# Side chain by side chain: a minibinder for a PIN domain protein

The surface this binder covers on its target, a PIN domain-containing protein from Actinomycetes, is mostly helical. Leucines, phenylalanines and other nonpolar residues form a broad patch, accompanied by arginines, aspartates and a short loop with exposed backbone.

The target sequence: MQVYVDGSSLRRYLVDVPGAAEWRAWAATHETSFVTSPLGLMEFHRAADGLDAARRTRAFEVRETIAVRRFSDQAIRTAAMALTVLSPFGALHLGVASSDPEISTLATYDKLLARVAAIYGLTVVSPGSVDGWWER

The starting binder, 89 residues long: MSLAGFLFKALFGLIDSLYGNFAASGKDEEIVEKGRSRVVSELEKVLSEGKKIPPDAFNKIFEVLDEAEDDDDPDETADKILEIIRKNQ

Predicted complex (target, then binder):
Amino acid sequence: MQVYVDGSSLRRYLVDVPGAAEWRAWAATHETSFVTSPLGLMEFHRAADGLDAARRTRAFEVRETIAVRRFSDQAIRTAAMALTVLSPFGALHLGVASSDPEISTLATYDKLLARVAAIYGLTVVSPGSVDGWWER
Amino acid sequence: MSLAGFLFKALFGLIDSLYGNFAASGKDEEIVEKGRSRVVSELEKVLSEGKKIPPDAFNKIFEVLDEAEDDDDPDETADKILEIIRKNQ
Repeated sequence: MQVYVDGSSLRRYLVDVPGAAEWRAWAATHETSFVTSPLGLMEFHRAADGLDAARRTRAFEVRETIAVRRFSDQAIRTAAMALTVLSPFGALHLGVASSDPEISTLATYDKLLARVAAIYGLTVVSPGSVDGWWER
Repeated sequence: MSLAGFLFKALFGLIDSLYGNFAASGKDEEIVEKGRSRVVSELEKVLSEGKKIPPDAFNKIFEVLDEAEDDDDPDETADKILEIIRKNQ
């Protein structure tokens, strides 16, 4: 089964924000199962902008290993139904993650996305955070 | 919100984010605003005419956004986005 990774997760490869060390350790043993979307790739690229050459090289290496799911009609329809709760970007991440039966897990550090994804039946992971942290 | 309404809201947000990055990188504000307004005006026109942005065009716009670098020309980037929008009408 695959893990959908959003921009908040991907940026933790590059920047030292809460959970970054835990993300990198967890990702090292799970990244063969990672998938993202064109939005996740774009967010990751933007997170690398303005960083030093080593971090930009790291972002390139990571991008080469992660499978990409383009936005299907179903993903977009699902995203549209969630827009009243999520931002357009959060809704798109959810739409991709929930529309592919091979995706069972969503990795995110965005509270609203985590909460809604859990309601949609996805397992939510946020390495370094306590279980169910989005309900607090 | 309708499916079409969602896509336009998402695209307006993406364009604001892209051109916000150009502005933050120190580019000439007039050039940045010109590029942004060209894309926004075309999207507003497509929306007002009741036309749709097909998913393939939506995905291609993300490719342009992903390929954009902070040293790229905002107006040339607008050209790429406009071509995708117009070609898929």

Nothing here is measured in a laboratory: all structures and binding effects are computational predictions. Each mutant is built from and compared with the parent, meaning the best design up to that point. Substitutions are always in the binder.

## Glu67 to Thr and Asp70 to Leu

Changing Glu67 to Thr and Asp70 to Leu is predicted to be neutral. Position 67 only grazes the target's His45 with either side chain. Leu70, in a binder loop, comes to rest against the target's Asp49, but the pair brings no net gain and is not kept.

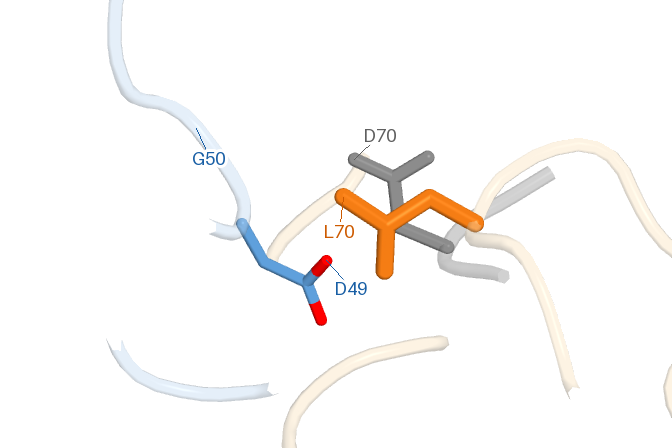
Asp70 to Leu, with the old side chain in gray, the new one in orange and the target's Asp49 and Gly50 in blue. In every panel, a dashed line is a polar contact in that particular model; the text counts only contacts that most of the models share.

## Gly13 to Ala

Gly13 to Ala gives a better predicted binder. The glycine, in helix 1, has no steady partner, whereas alanine's methyl group reaches the target's Phe89. Alanine also favors a helix more than glycine does, and either effect could outweigh the packing lost at binder Lys9 and Asp66. This mutant becomes the parent.

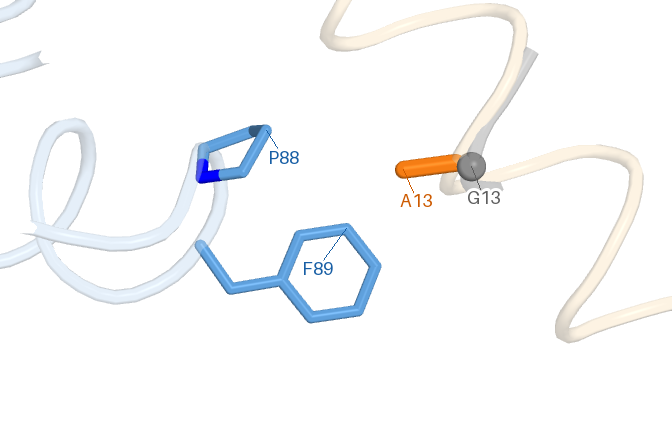
Gly13 to Ala, beside the target's Pro88 and Phe89.

## Leu14 to Asp

Leu14 to Asp is predicted to be very harmful. This helix 1 leucine lies against the target's Phe89, while the aspartate meets the target's Met42 instead. The likely cost is a charge placed among nonpolar side chains, which cannot replace the water it gives up.

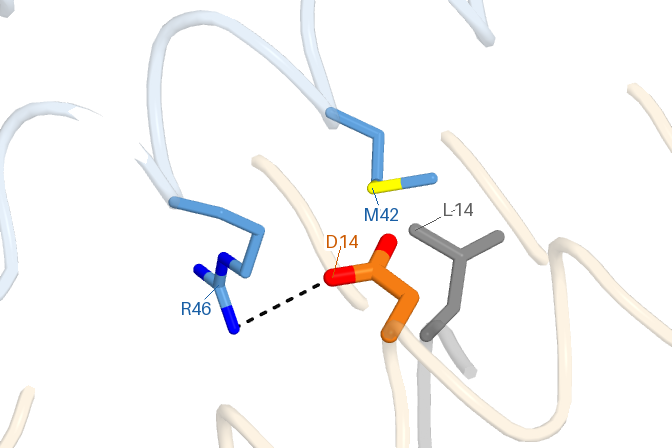
Leu14 to Asp near the target's Met42 and Arg46, with the old binder laid onto the new pose.

## Phe58 to Val

The Phe58 to Val mutant is inferior by the score. From helix 3, the phenylalanine ring presses against the target's Phe71 and Leu92. Valine seems too short for the job, losing target Leu92 and only brushing Phe71 and Ile76.

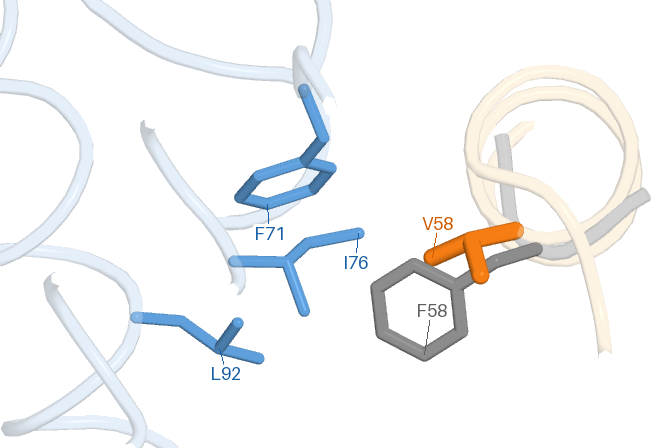
Phe58 to Val, with the target's Phe71, Ile76 and Leu92.

## Phe58 to Ile

Phe58 to Ile is a poorer predicted binder. Despite having one more carbon than valine, isoleucine makes the same glancing contacts with the target's Phe71 and Ile76. This position appears to need reach as well as hydrophobicity.

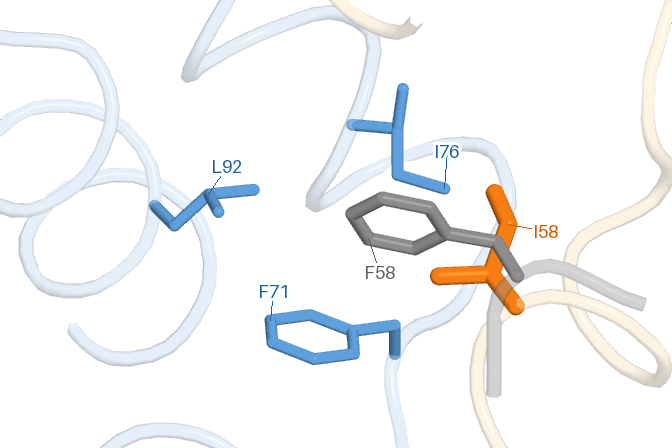
Phe58 to Ile, with the target's Phe71, Ile76 and Leu92.

## Asn59 to Phe

Changing Asn59 to Phe gives a far poorer predicted binder. The asparagine, on helix 3, sits against the target's Arg70 and Phe71 and hydrogen bonds to the backbone of Phe71. Phenylalanine touches target Phe71 and Ile76 but cannot make that bond, and binder Leu7 and Pro55 lose their hold on Ile76. The missing bond and the disturbed packing may both contribute.

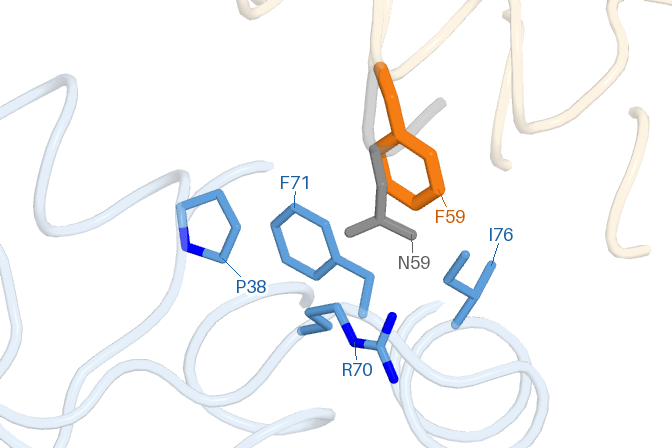
Asn59 to Phe, among the target's Pro38, Arg70, Phe71 and Ile76.

## Phe58 to Trp and Asp66 to Leu

Together, Phe58 to Trp and Asp66 to Leu are predicted to be harmless, though no better than the parent, which stays. Tryptophan still reaches the target's Leu92. Further along helix 3, Leu66 trades a salt bridge with target Arg63 and a hydrogen bond to His45 for nonpolar contact with Leu41 and Met42. Helix 1 gains some contacts and loses others, so opposing effects may cancel.

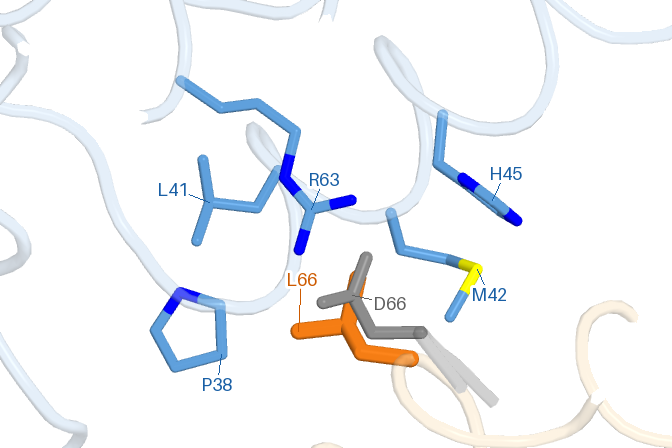
Asp66 to Leu, near the target's Leu41, Met42, His45 and Arg63.

## Lys87 to Ala

Lys87 to Ala makes essentially no predicted difference. Neither side chain at this helix 4 position has a steady contact with the target, and the parent keeps its lysine.

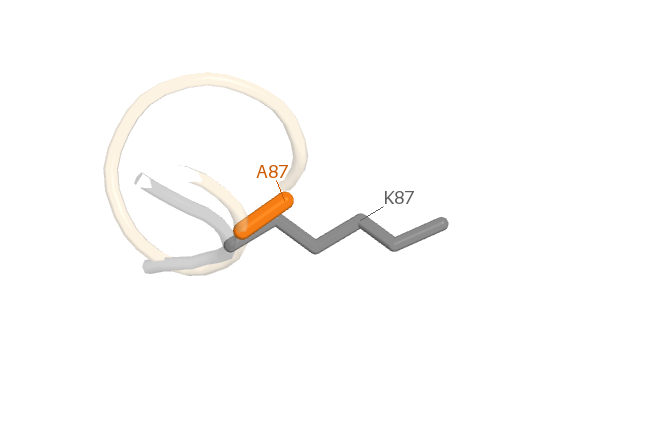
Lys87 to Ala, with no target residue close enough to draw.

## Phe6 to Met and Asn59 to Asp

The mutant combining Phe6 to Met with Asn59 to Asp is far inferior by the score. Phe6, on helix 1, nestles among the target's Ala79, Ala80, Leu83, Pro88, Ala91 and Leu92, of which methionine retains only Ala80 and Leu83. Asp59 preserves the backbone hydrogen bond and forms a salt bridge with target Arg70, while binder Asp56 loses its own. Losing the ring is a plausible cause, but neither substitution is tested alone.

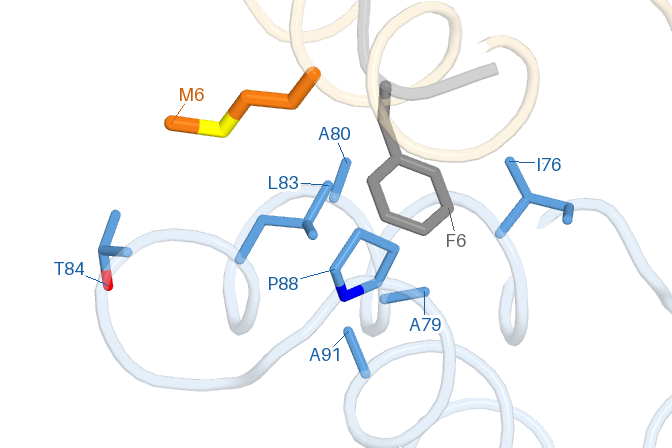
Phe6 to Met, among target residues including Ala79, Ala80, Leu83, Pro88 and Ala91.

## Asn59 to Tyr

Asn59 to Tyr is predicted to be strongly harmful. Tyrosine leans on the target's Pro38 and Arg70, but its hydroxyl does not restore the bond to the Phe71 backbone. A large ring again seems a poor replacement for a short polar group.

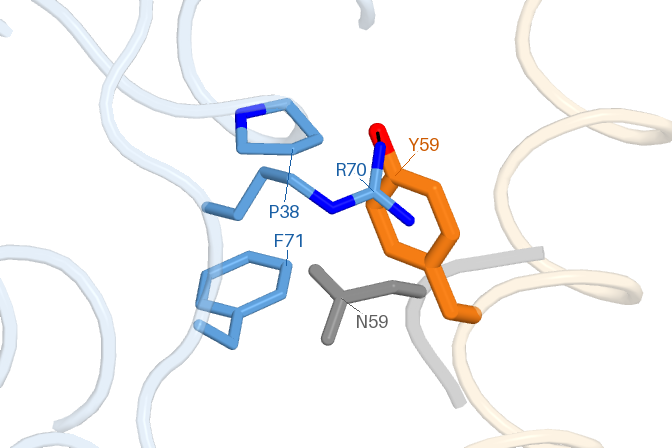
Asn59 to Tyr, with the target's Pro38, Arg70 and Phe71.

## Ala10 to Met

With Ala10 to Met, the design is a much poorer predicted binder. The helix 1 alanine just skims the target's Pro88, Phe89 and Leu92. Methionine engages all of them, plus Leu39, while binder Phe6 loses target Ala91. The added contacts do not explain the drop, though crowding is a possibility.

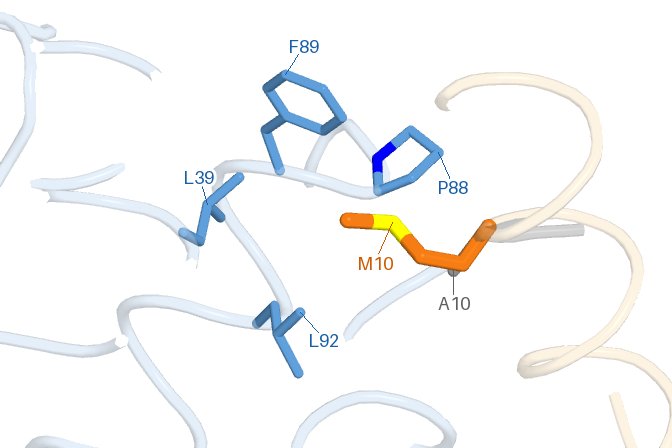
Ala10 to Met, facing the target's Leu39, Pro88, Phe89 and Leu92.

## Lys9 to Glu and Phe62 to Gln

Pairing Lys9 to Glu with Phe62 to Gln is predicted to be harmful. On helix 1, position 9 gives up its contact with the target's Leu83. On helix 3, Phe62 covers target Pro38, Leu39 and Phe71, whereas glutamine lies against Arg70 and Phe71 and hydrogen bonds to the latter's backbone. The whole binder shifts, and the blame cannot be divided between the substitutions.

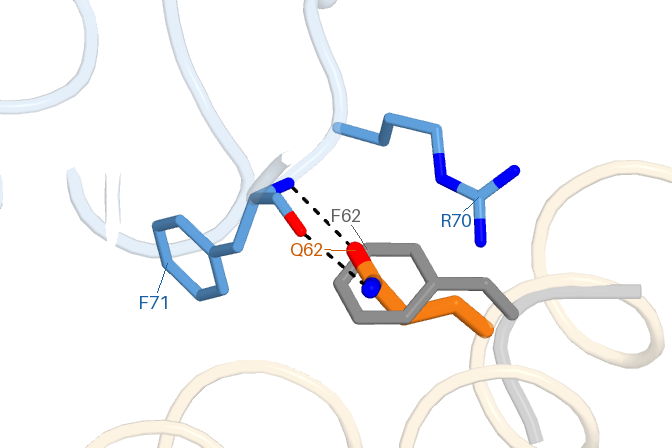
Phe62 to Gln near the target's Arg70 and Phe71, with the old binder laid onto the new pose.

## Lys9 to Tyr and Asp70 to Pro

The mutant carrying Lys9 to Tyr and Asp70 to Pro is superior by the score. Tyrosine keeps lysine's contact with the target's Leu83 and adds Pro88, a natural partner for an aromatic ring. Pro70 meets target Asp49, where the aspartate had no steady contact, and may also stiffen the binder loop. Either could account for the gain, and both join Ala13 in the new parent.

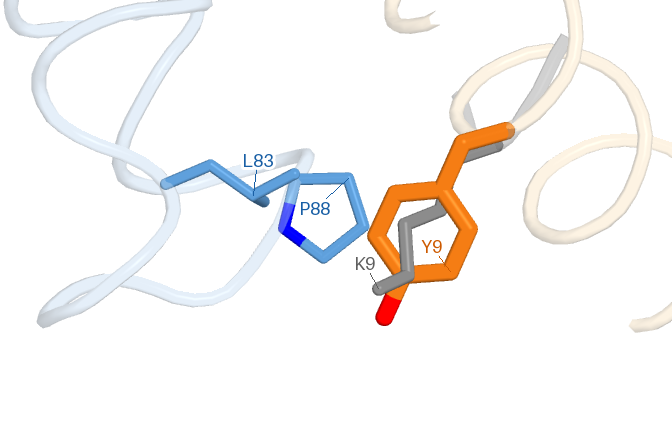
Lys9 to Tyr, beside the target's Leu83 and Pro88.

## Ala13 to Gly

Reverting Ala13 to Gly is predicted to be very harmful. In this parent the alanine only lightly touches the target's Pro88 and Phe89, and glycine has no stable contact. So large an effect from so small a contact suggests that helix stability matters too.

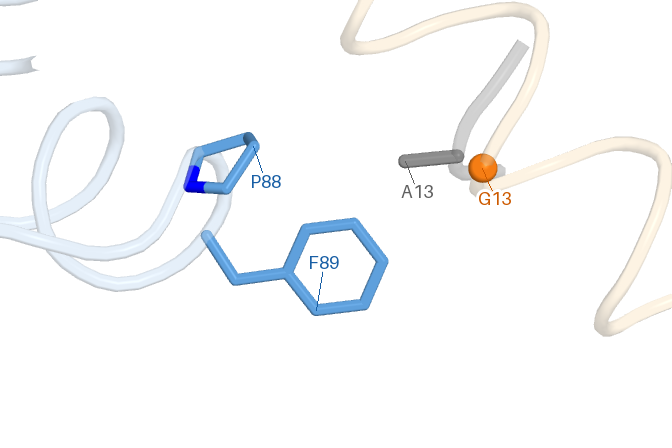
Ala13 to Gly, beside the target's Pro88 and Phe89.

## Asp56 to Lys and Phe58 to Ile

Asp56 to Lys with Phe58 to Ile yields a far poorer predicted binder. Lysine removes a helix 3 salt bridge to the target's Arg70 and finds no new partner, while Ile58 again falls short of target Leu92. Isoleucine alone is unfavorable in an earlier parent, and the charge reversal may add to that cost.

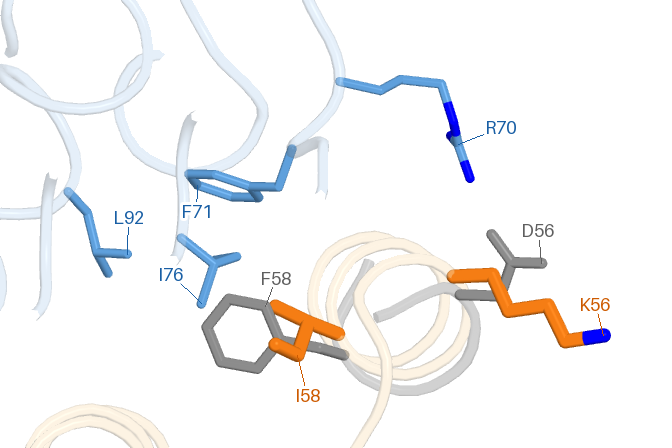
Phe58 to Ile and Asp56 to Lys, with the target's Arg70, Phe71, Ile76 and Leu92.

## Met1 to Phe and Asn59 to Ile

Changing Met1 to Phe and Asn59 to Ile leaves the design far inferior by the score. The binder's first residue moves from the target's Leu83 to Ala80 and Met81. Ile59 touches target Phe71 without the hydrogen bond, and binder Asp56 loses its salt bridge. This fits the other losses at position 59, although Phe1 may share responsibility.

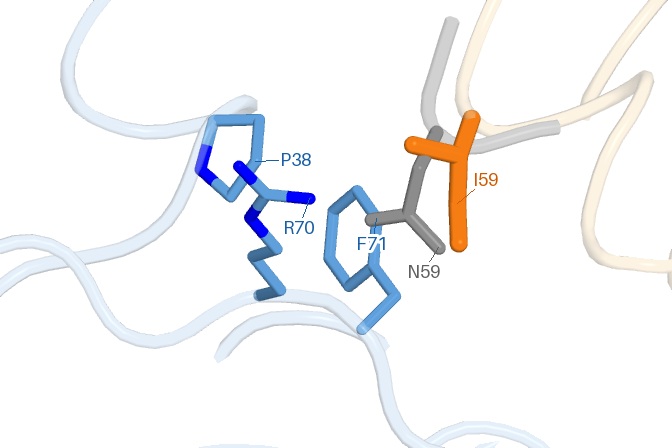
Asn59 to Ile, with the target's Pro38, Arg70 and Phe71.

## Ser17 to Ala

Ser17 to Ala is predicted to be harmless, with no clear benefit. On helix 1, alanine sits more firmly against the target's Phe89 than serine does, but binder Leu65 loses touch with target Met42. The parent is unchanged.

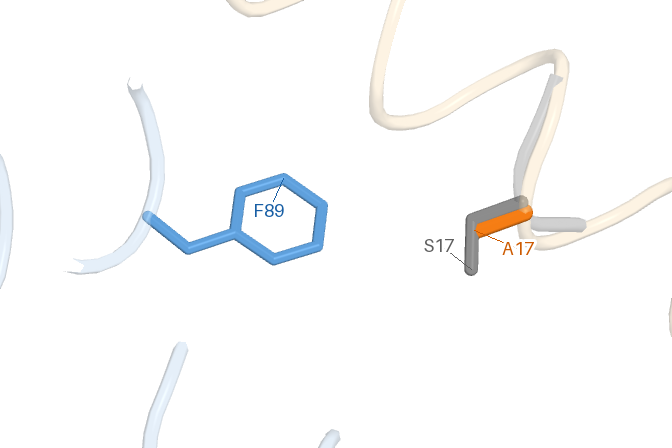
Ser17 to Ala, next to the target's Phe89.

## Asp56 to Trp and Pro70 to Tyr

The combination of Asp56 to Trp and Pro70 to Tyr is a much poorer predicted binder. Tryptophan merely grazes the target's Arg70 where aspartate made a salt bridge. Tyrosine keeps the contact with target Asp49 but lacks proline's rigidity, and binder Asp66 loses a hydrogen bond to target His45. Either substitution could be responsible.

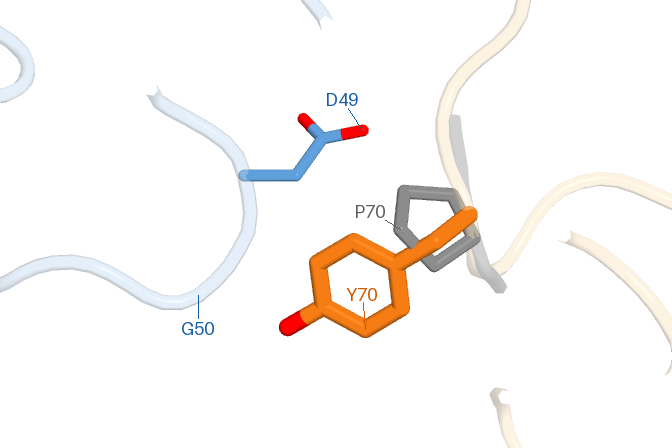
Pro70 to Tyr, near the target's Asp49 and Gly50.

## Pro55 to Thr

Pro55 to Thr is predicted to be helpful. Proline, early in helix 3, rests on the target's Ile76. Threonine instead lies against target Phe71 and Ser72 and hydrogen bonds to Asp73, while binder Phe58 picks up Ile76 and binder Phe62 gains Met42. A small polar side chain probably suits this polar edge of the site, and the substitution is kept.

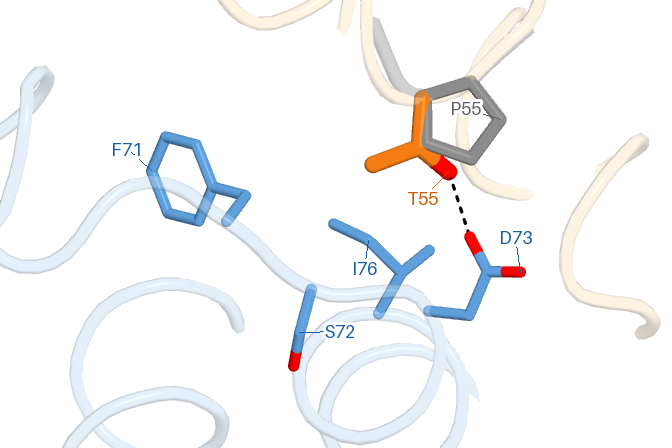
Pro55 to Thr, with the target's Phe71, Ser72, Asp73 and Ile76.

## What this target wants from a binder

The best design of the series: MSLAGFLFYALFALIDSLYGNFAASGKDEEIVEKGRSRVVSELEKVLSEGKKIPTDAFNKIFEVLDEAEPDDDPDETADKILEIIRKNQ

It carries Lys9 to Tyr, Gly13 to Ala, Pro55 to Thr and Asp70 to Pro. It is a far better predicted binder than the start, and its interface is modelled with confidence.

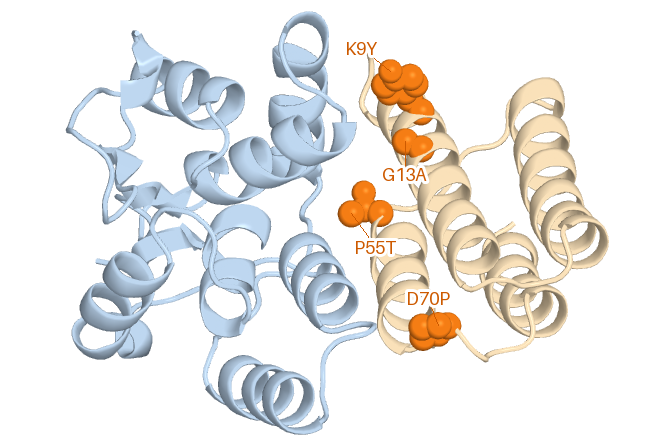
The whole final complex, with the target in pale blue, the binder in pale orange and the side chains that differ from the start as orange spheres.

On binder helix 1, the predictions favor hydrophobic side chains sized to the surface around the target's Leu83, Pro88 and Phe89: alanine at 10 and 13, and leucine at 14. Aromatic rings at 6 and 9 also look favorable, as does proline at loop position 70, although that evidence comes from paired substitutions.

On helix 3, they favor a large aromatic at 58 that reaches the target's Leu92, and probably another at 62 over target Pro38 and Leu39. Short polar residues complete the interface, with binder Thr55 bonding to target Asp73, Asn59 to the backbone of target Phe71 and, less certainly needed, Asp56 pairing with target Arg70.

The predictions argue against methionine at binder position 10, glycine at 13, a negative charge at 14, smaller branched residues at 58 and rings at 59. Extra contact alone is no guarantee of improvement: the favored side chains fit the available space and preserve the polar bonds around them.